The binder, an antibody Fv, covers a mostly helical surface of phage tail assembly chaperone G from Bacillaceae. The site takes in neighbouring loops and mixes hydrophobic side chains with polar and charged ones.

Target sequence: MQLTLKKLVGDDLQEVVYQPPFVSARHHRKLLEFESEIDYSDMGLEETDKLVNFVCDVYGNQFNVDDFYDGIASHELVNTITSVFYFVRTGQAPTVNKEGNDQGKS

Starting design: VH: QVQLVQSGAEVKKPGESVKVSCKASGYISPFIDIHWVRQAPGQGLEWMGWIELLLGSTQYNEKFKGRVTITADKSTSTAYMELSSLRSEDTAVYYCARSHKLALYWGQGTTVTVSS VL: DIQMTQSPSSLSASVGDRVTITCKASQNVDKFVAWYQQKPGKAPKLLISSANKLDSGVPSRFSGSGSGTDFTLTISSLQPEDFATYFCQQSFSYPLTFGQGTKVEIK

Here is the predicted structure of the unmutated complex.
């Protein structure tokens, strides 16, 4: 599951690519714990920070919350979080469908 | 508060396909996901699969693999479930549902009758 | 697949009775069990999430308990509107699976 963050080096944006080192059964249980507690229809900054911290943890903390927020495009925030959750659940990277017209054929 | 409204009842013959719609209305979280669950007459509940509306990512129950297709249209906040190669045992009420704290809030259901 | 087995399949009870329904998972599902109420011709209604968390607007006479493999739904004092079929559901792993249901009937 590849994650690319932009990082400012001098005046230039560079891309840094991360892979999760090992997604464990503990990550799966922690995801279920979050999903059991969070009301996605009523999310604030604190709830979003919890989800981003989980993303950092899945990647072995190779980047922190600030690195993630600074390095992800604003319109990709939610897509990136949900892609990581899908990977933790299934062991497979999701097929991204920007219009939501996934045929669901595997 | 998200509400789910499903398309109306369908009568089909064996071998045909059915496509049921599920429109989400009200406040739509960017994290919303839609599950499909069916209930044959006098029987229990059977999970068919789910879709994340934003990404379009899906998971299916292997029991239905090859016959079920779940899709979504983000612009209308509508999910669809299509079941192909219908058999008489596919006669059931088909529910869409959304996640809430790892549990489900349900649409009103769509009756599909498959008869020869 | 994780099988969810409910007991009893049906029961008869009077208004005011304490009703207990059990659900057993074929393997450890932690606390990730929900309970639903279903009346004839209606969609299921969420009562309990995460084994013991009462959903908003659900009467306090409903309670849930358990973890691991053994779960219980309790109705402390049965009301006329509580005659229905009750289902448990595990959310620990896919496919999501449901108990076969428990029909609570008037005595």
């Amino acid at each position: 599951m590849q994650l690319t963050l932009k990082k400012l080096v001098g005046d230039d944006l560079q891309e840094v690519v991360y892979q999760p080192p090992f997604v464990s059964a503990r990550h799966h249980r922690k995801l279920l714990e979050f999903e059991s507690e969070i009301d996605y229809s009523d999310m604030g900054l604190e709830e979003t920070d919890k989800l981003v911290n989980f993303v950092c943890d899945v990647y072995g903390n190779q980047f922190n919350v600030d690195d993630f927020y600074d390095g992800i495009a604003s319109h990709e925030l939610v897509n990136t979080i949900t892609s990581v959750f899908y990977f933790v659940r299934t062991g497979q990277a999701p097929t991204v469908n920007k219009e939501g017209n996934d045929q669901g054929k595997s | 508060q998200v509400q789910l409204v499903q398309s109306g009842a369908e009568v089909k013959k064996p071998g045909e396909s059915v496509k049921v719609s599920c429109k989400a209305s009200g406040y739509i979280s960017p994290f919303i996901d839609i599950h499909w669950v069916r209930q044959a007459p006098g029987q229990g509940l059977e999970w068919m699969g789910w879709i994340e509306l934003l990404l379009g990512s899906t998971q299916y129950n292997e029991k239905f693999k090859g016959r079920v297709t779940i899709t979504a249209d983000k612009s209308t906040s509508t999910a669809y479930m299509e079941l192909s190669s219908l058999r008489s045992e596919d006669t059931a009420v088909y529910y869409c549902a959304r996640s809430h704290k790892l549990a489900l809030y349900w649409g009103q259901g769509t009756t599909v009758t498959v008869s020869s | 697949d994780i099988q969810m087995t409910q007991s009893p399949s049906s029961l008869s009870a009077s208004v005011g009775d304490r009703v207990t329904i059990t659900c057993k998972a074929s393997q450890n599902v932690d606390k990730f069990v929900a309970w639903y109420q279903q009346k004839p011709g209606k969609a299921p209604k969420l009562l309990i999430s995460s084994a013991n968390k009462l959903d908003s607007g659900v009467p306090s006479r409903f309670s849930g308990s358990g973890s691991g493999t053994d779960f219980t739904l309790t109705i402390s004092s049965l009301q006329p509107e509580d005659f229905a079929t009750y289902f448990c559901q595990q959310s620990f792993s896919y496919p999501l699976t449901f108990g076969q249901g428990t029909k609570v009937e008037i005595k």

All structures and effects on binding described here come from computation, not experiment. Residues are numbered sequentially along each chain, not by an antibody scheme.

## Step 1

Would heavy-chain F31L with light-chain N28P be predicted to bind better or worse than the starting design?

Result: Worse. Heavy-chain Phe31 nestles among target Tyr40, Met43, Leu51, Val78, Ile81 and Thr82, whereas leucine reaches only Tyr40 and Val78. Light-chain position 28 makes no lasting contact either way, though proline could alter its loop, so either mutation may be responsible.

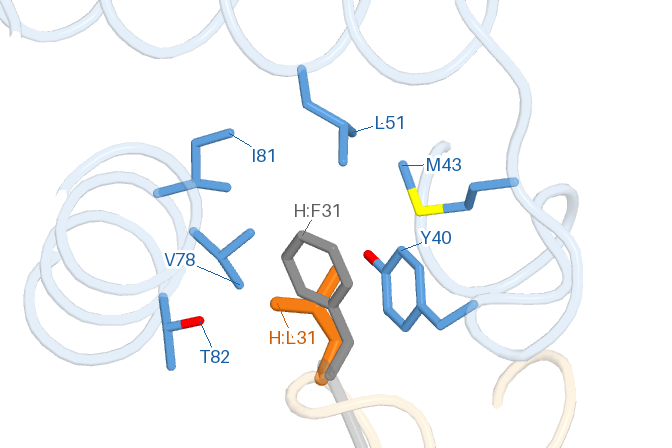
Heavy-chain F31L, with the old side chain gray, the new one orange and target residues, including Tyr40 and Val78, blue. Only one of the repeated predictions is pictured each time, with dashes for its possible hydrogen bonds; the discussion ignores those that don't recur across predictions.

## Step 2

Where does heavy-chain F31I plus E52D land relative to the starting design?

Result: On par in predicted binding. Heavy-chain Ile31 keeps only target Tyr40 and Val78, and shortening heavy-chain Glu52 removes its salt bridge to target Arg89. The contacts do not explain why these losses are tolerated.

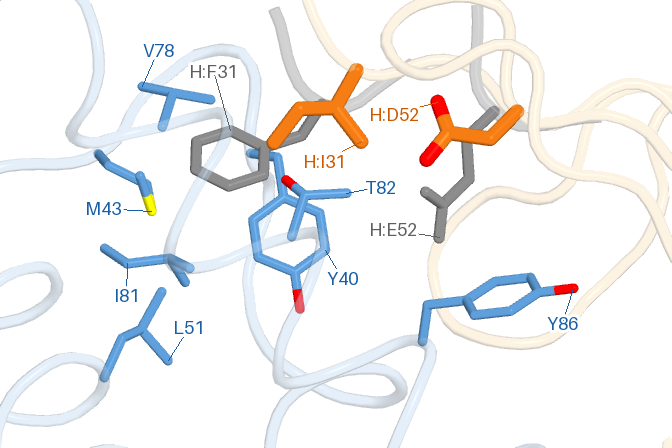
Heavy-chain F31I and E52D, shown with target Tyr40, Val78, Thr82 and Tyr86.

## Step 3

Does heavy-chain P30T plus F31I weaken or strengthen predicted binding?

Result: Neither, so the starting design stays. The pose shifts, heavy-chain Thr30 loses proline's contact with target Val78, and heavy-chain Ile31 again meets only target Tyr40 and Val78. Leucine keeps the same partners, so reduced packing alone seems not to explain step 1.

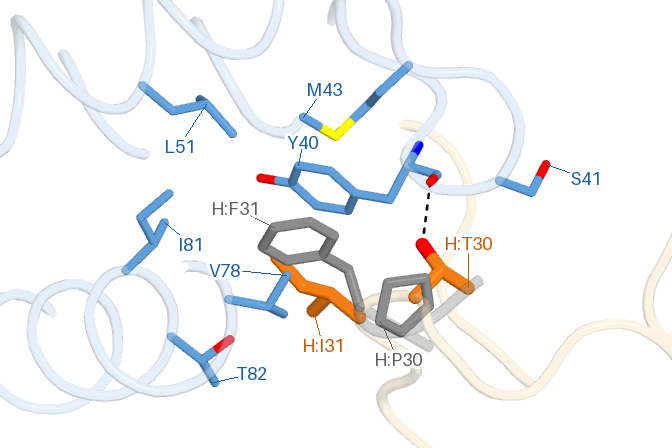
Heavy-chain P30T and F31I, shown with target Tyr40, Ser41 and Val78.

## Step 4

Would heavy-chain I32L with L54N be expected to bind better or worse than the starting design?

Result: Better, and both mutations are carried forward. Heavy-chain Leu54 rests against target Val78 and Asn79, while asparagine hydrogen-bonds to Asn79. Pairing amide with amide plausibly suits this spot, although heavy-chain position 32, with no steady target contact, could contribute indirectly.

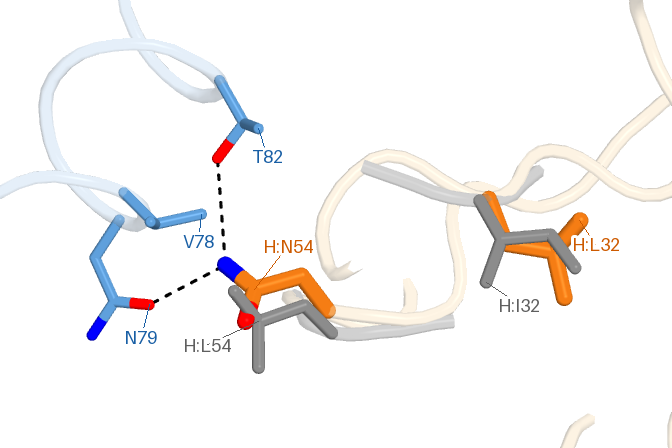
Heavy-chain L54N and I32L, shown with target Val78, Asn79 and Thr82.

## Step 5

Where does heavy-chain S57A with light-chain Y94F land relative to the best design so far?

Result: Above it in predicted binding, and both are kept. Each mutation removes a hydroxyl while preserving a contact: heavy-chain Ala57 with target Tyr86, and light-chain Phe94 with target Arg89. Burying these side chains may now cost less. Heavy-chain Gln59 also gains a hydrogen bond to target Tyr86, but neither mutation can be credited alone.

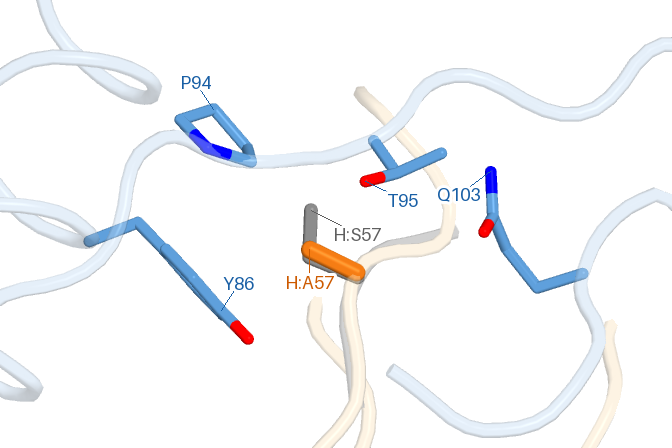
Heavy-chain S57A, shown with target Tyr86, Pro94 and Thr95.

## Step 6

Does heavy-chain L55H with light-chain F32N weaken or strengthen predicted binding?

Result: It weakens it greatly. Beforehand, heavy-chain Leu55 lies against target Asn79, Thr82, Ser83 and Pro94, and light-chain Phe32 against target Leu32, Glu33 and Ser36. The variant cannot be placed reliably, so its contacts are unknown. Losing hydrophobic cover on both patches is a possible cause.

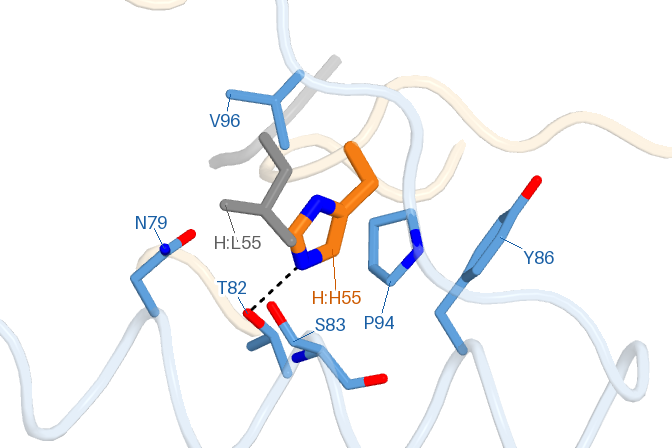
Heavy-chain L55H, shown with target Asn79, Thr82, Ser83 and Pro94.

## Step 7

Would heavy-chain Y27S with L55K be predicted to bind better or worse than the best design so far?

Result: Worse. Heavy-chain Ser27 only grazes target Ser41, where tyrosine rests against it, and heavy-chain Lys55 retains just target Asn79 of leucine's partners. A charge may be unwelcome in this uncharged patch, though the lost tyrosine could also matter.

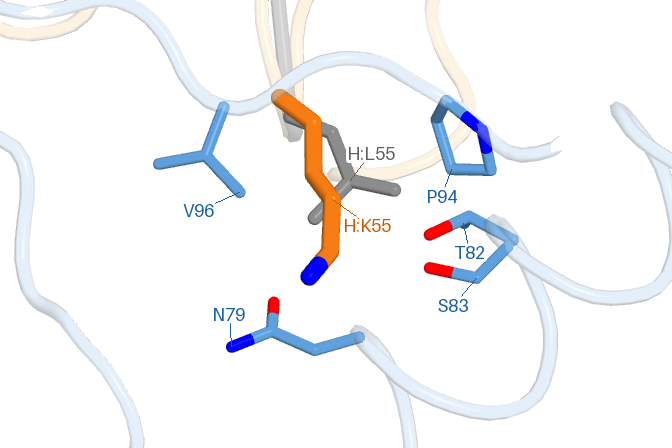
Heavy-chain L55K, shown with target Asn79, Thr82, Ser83 and Pro94.

## Step 8

Where does heavy-chain E52T with light-chain D30E land against the best design so far?

Result: Level in predicted binding. By now heavy-chain Glu52 merely brushes target Thr82, and threonine sits more closely against it. Light-chain Glu30 preserves aspartate's salt bridge to target Arg29 but approaches the like charge of target Glu33. Gains and costs may cancel.

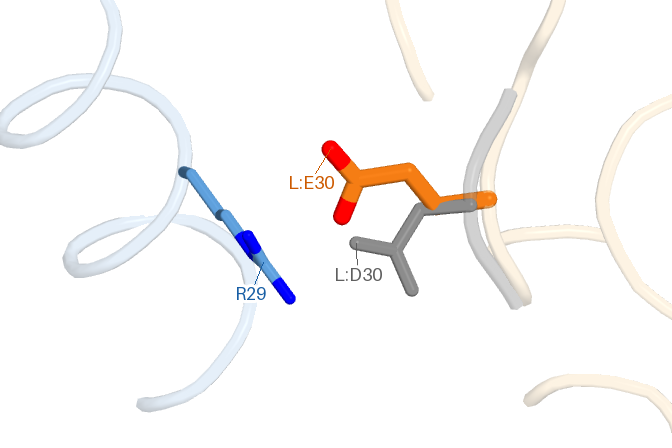
Light-chain D30E, shown with target Arg29.

## Step 9

Does light-chain K31S plus S91A weaken or strengthen modelled binding?

Result: Neither; it holds steady, although the pose moves. Light-chain Lys31 only skims target Ser36 and Glu37, and serine makes no lasting contact. Light-chain position 91 grazes target Leu32 before and after. Such marginal contacts probably leave little to lose.

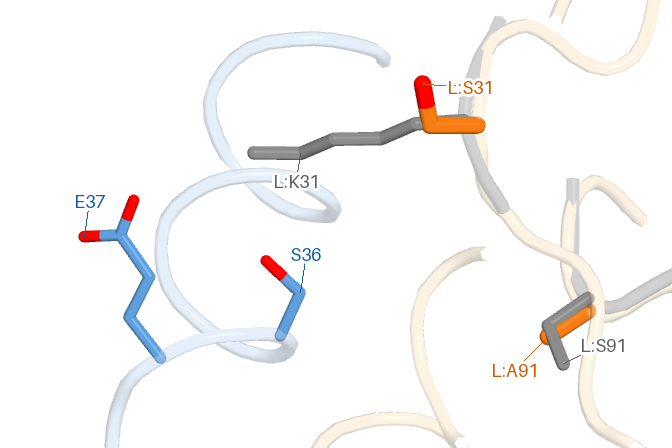
Light-chain K31S and S91A, shown with target Ser36 and Glu37.

## Step 10

Would heavy-chain Y27R with L55P be expected to bind better or worse than the best design so far?

Result: About the same. Heavy-chain Arg27 trades contact with target Ser41 for a salt bridge to Asp42. Heavy-chain Pro55 keeps only target Asn79, and heavy-chain Asn54 loses its hydrogen bond to that residue. The new charge pair may offset these losses.

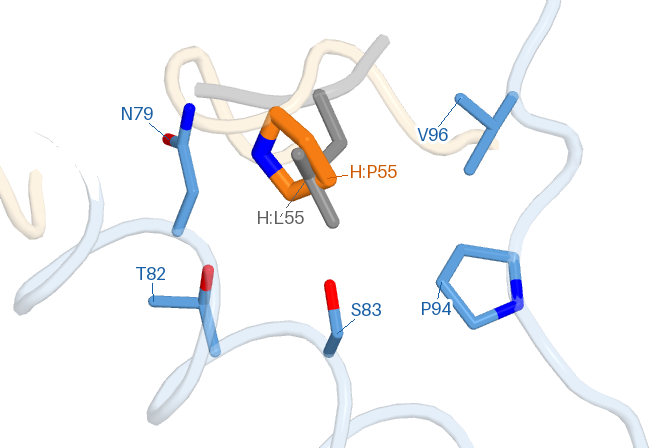
Heavy-chain L55P, shown with target Asn79, Thr82, Ser83 and Pro94.

## Step 11

Where does heavy-chain Y27R with light-chain F94H land relative to the best design so far?

Result: On par in the prediction. In a shifted pose, heavy-chain Arg27 lies against target Ser41 as tyrosine does, so the salt bridge of step 10 appears to depend on context. Light-chain His94 loosens phenylalanine's contact with target Arg89, with no evident net cost.

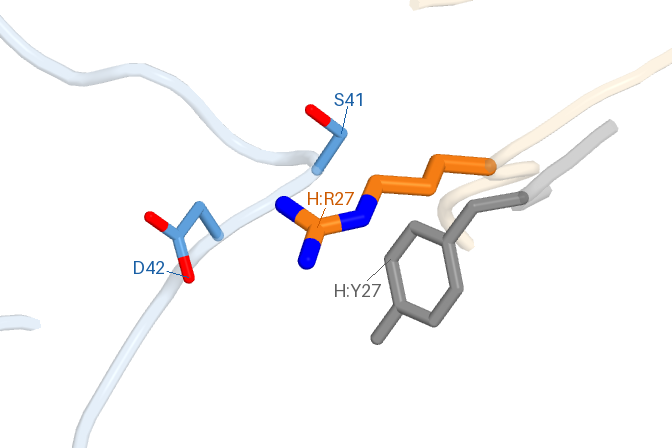
Heavy-chain Y27R, shown with target Ser41 and Asp42.

## Step 12

Does heavy-chain L55Y with light-chain N28Q weaken or strengthen predicted binding?

Result: It weakens it. Heavy-chain Tyr55 holds on to target Pro94 but gives up Asn79, Thr82 and Ser83, suggesting that the bulky ring fits poorly. Light-chain Gln28 loses only a faint touch on target Arg29, yet it cannot be ruled out.

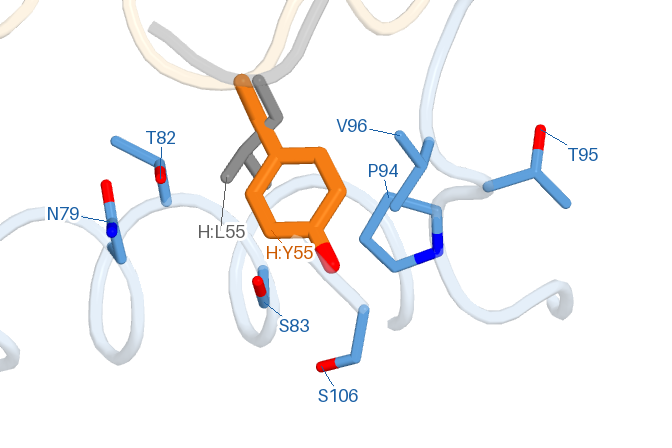
Heavy-chain L55Y, shown with target Asn79, Thr82, Ser83 and Pro94.

## Step 13

Would heavy-chain F31V with L102D be predicted to bind better or worse than the best design so far?

Result: Far worse. Heavy-chain Val31 keeps target Tyr40 and Thr82 but loses Met43, Leu51 and Ile81. Heavy-chain Leu102 covers target Leu32, Glu35 and Ser36, whereas aspartate meets only Ser36. A carboxylate probably suits neither the hydrophobic leucine nor the acidic glutamate there, and both mutations may contribute.

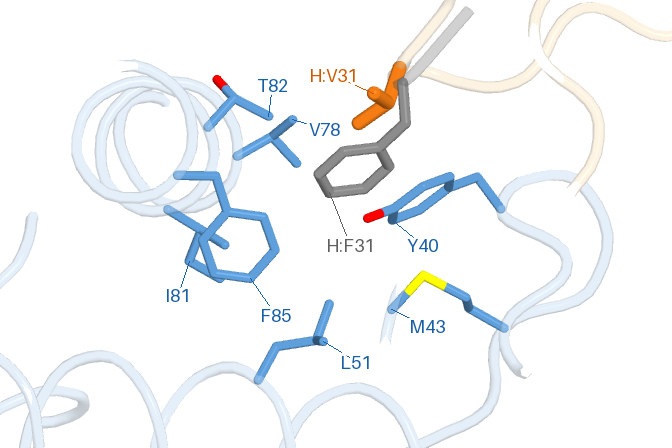
Heavy-chain F31V, shown with target Tyr40, Met43, Leu51, Ile81 and Thr82.

## Step 14

Where does heavy-chain F31Y with light-chain S50P land against the best design so far?

Result: Level in computed binding. Heavy-chain Tyr31 retains most of phenylalanine's partners, exchanging target Met43 for Val78, so the pocket seems to accept either ring. Light-chain position 50 just brushes target Ser36 as serine or proline.

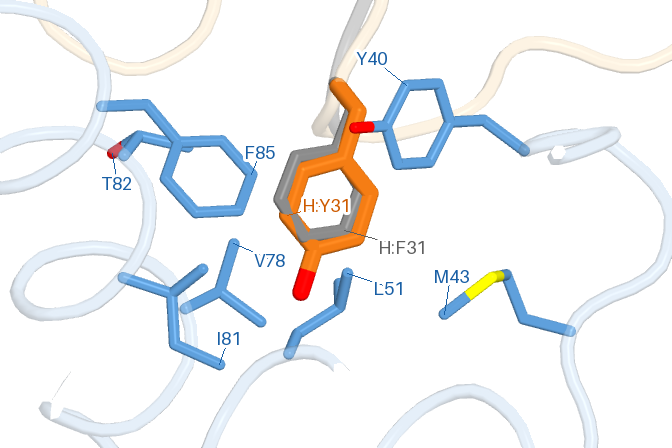
Heavy-chain F31Y, shown with target Tyr40, Met43, Leu51 and Val78.

## Step 15

Does heavy-chain L55I with light-chain K31R weaken or strengthen predicted binding?

Result: Neither. The pose shifts, and heavy-chain Ile55 keeps target Asn79 and Pro94 while losing Thr82 and Ser83. Its leucine-like size and chemistry may be enough. Light-chain Arg31 leaves target Ser36 and Glu37 for the vicinity of the like-charged Arg29, without an apparent net penalty.

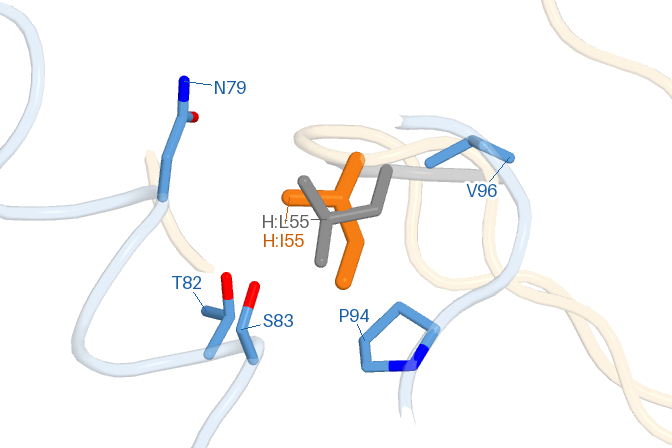
Heavy-chain L55I, shown with target Asn79, Thr82, Ser83 and Pro94.

## Step 16

Would heavy-chain L102D with light-chain F92Y be expected to bind better or worse than the best design so far?

Result: Far worse. Heavy-chain Asp102 again loses target Leu32 and Glu35. Light-chain Tyr92 keeps phenylalanine's contacts with target His28 and Leu32, dropping only Arg29. Large setbacks with different companion mutations make L102D the likely cause, though it is never tested alone.

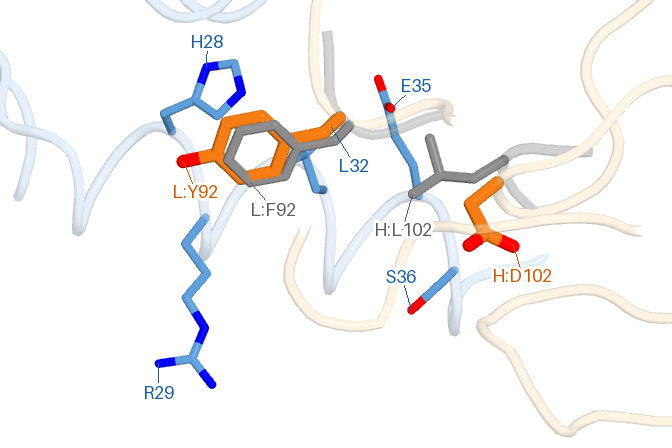
Light-chain F92Y and heavy-chain L102D, shown with target His28, Arg29, Leu32, Glu35 and Ser36.

## Step 17

Where does heavy-chain P30L plus E52P land relative to the best design so far?

Result: Above it in predicted binding, and both are kept. Heavy-chain Leu30 meets target Val78 as proline does, while heavy-chain Pro52 grazes target Tyr86 as well as Thr82. As the pose shifts, heavy-chain Phe31, Leu55 and Ala57 gain contact with target Val78, Tyr86 and Pro94, respectively. The benefit may come from reseating the loops.

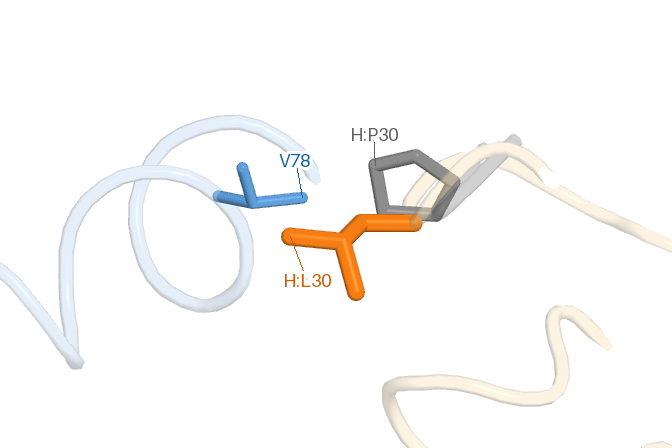
Heavy-chain P30L, shown with target Val78.

## What the target wants

The best design overall carries heavy-chain P30L, I32L, E52P, L54N and S57A with light-chain Y94F. It is predicted to bind far better than the starting design, and its interface is modelled with confidence.

Final design: VH: QVQLVQSGAEVKKPGESVKVSCKASGYISLFLDIHWVRQAPGQGLEWMGWIPLNLGATQYNEKFKGRVTITADKSTSTAYMELSSLRSEDTAVYYCARSHKLALYWGQGTTVTVSS VL: DIQMTQSPSSLSASVGDRVTITCKASQNVDKFVAWYQQKPGKAPKLLISSANKLDSGVPSRFSGSGSGTDFTLTISSLQPEDFATYFCQQSFSFPLTFGQGTKVEIK

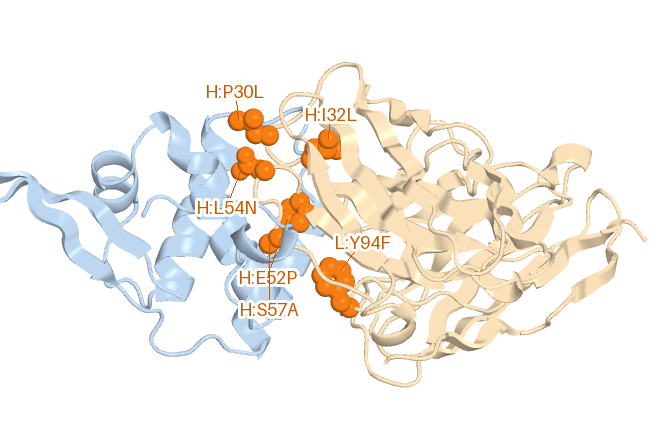
The whole final complex, with the target pale blue, the binder pale orange and side chains that differ from the start as orange spheres.

The predictions favor hydrophobic side chains on several patches. Heavy-chain Leu102 and light-chain Phe32 and Phe92 cover the helix around target Leu32. An aromatic ring at heavy-chain position 31 best fills the pocket between target Tyr40 and Ile81, although isoleucine is tolerated. Heavy-chain position 55, near target Ser83 and Pro94, suits an aliphatic residue such as leucine or isoleucine.

Around these, the favored design has heavy-chain Asn54 hydrogen-bonding to target Asn79, a small heavy-chain Ala57 against target Tyr86, light-chain Phe94 on target Arg89, and an acid at light-chain position 30 facing target Arg29. Heavy-chain Leu30 and Pro52 are favored together, perhaps for loop shape.

The predictions argue most consistently against aspartate at heavy-chain position 102. Variants with histidine, lysine or tyrosine at heavy-chain position 55, leucine or valine at heavy-chain position 31, or asparagine at light-chain position 32 also fare poorly. Because every mutation comes paired with another, each single-position preference remains an inference.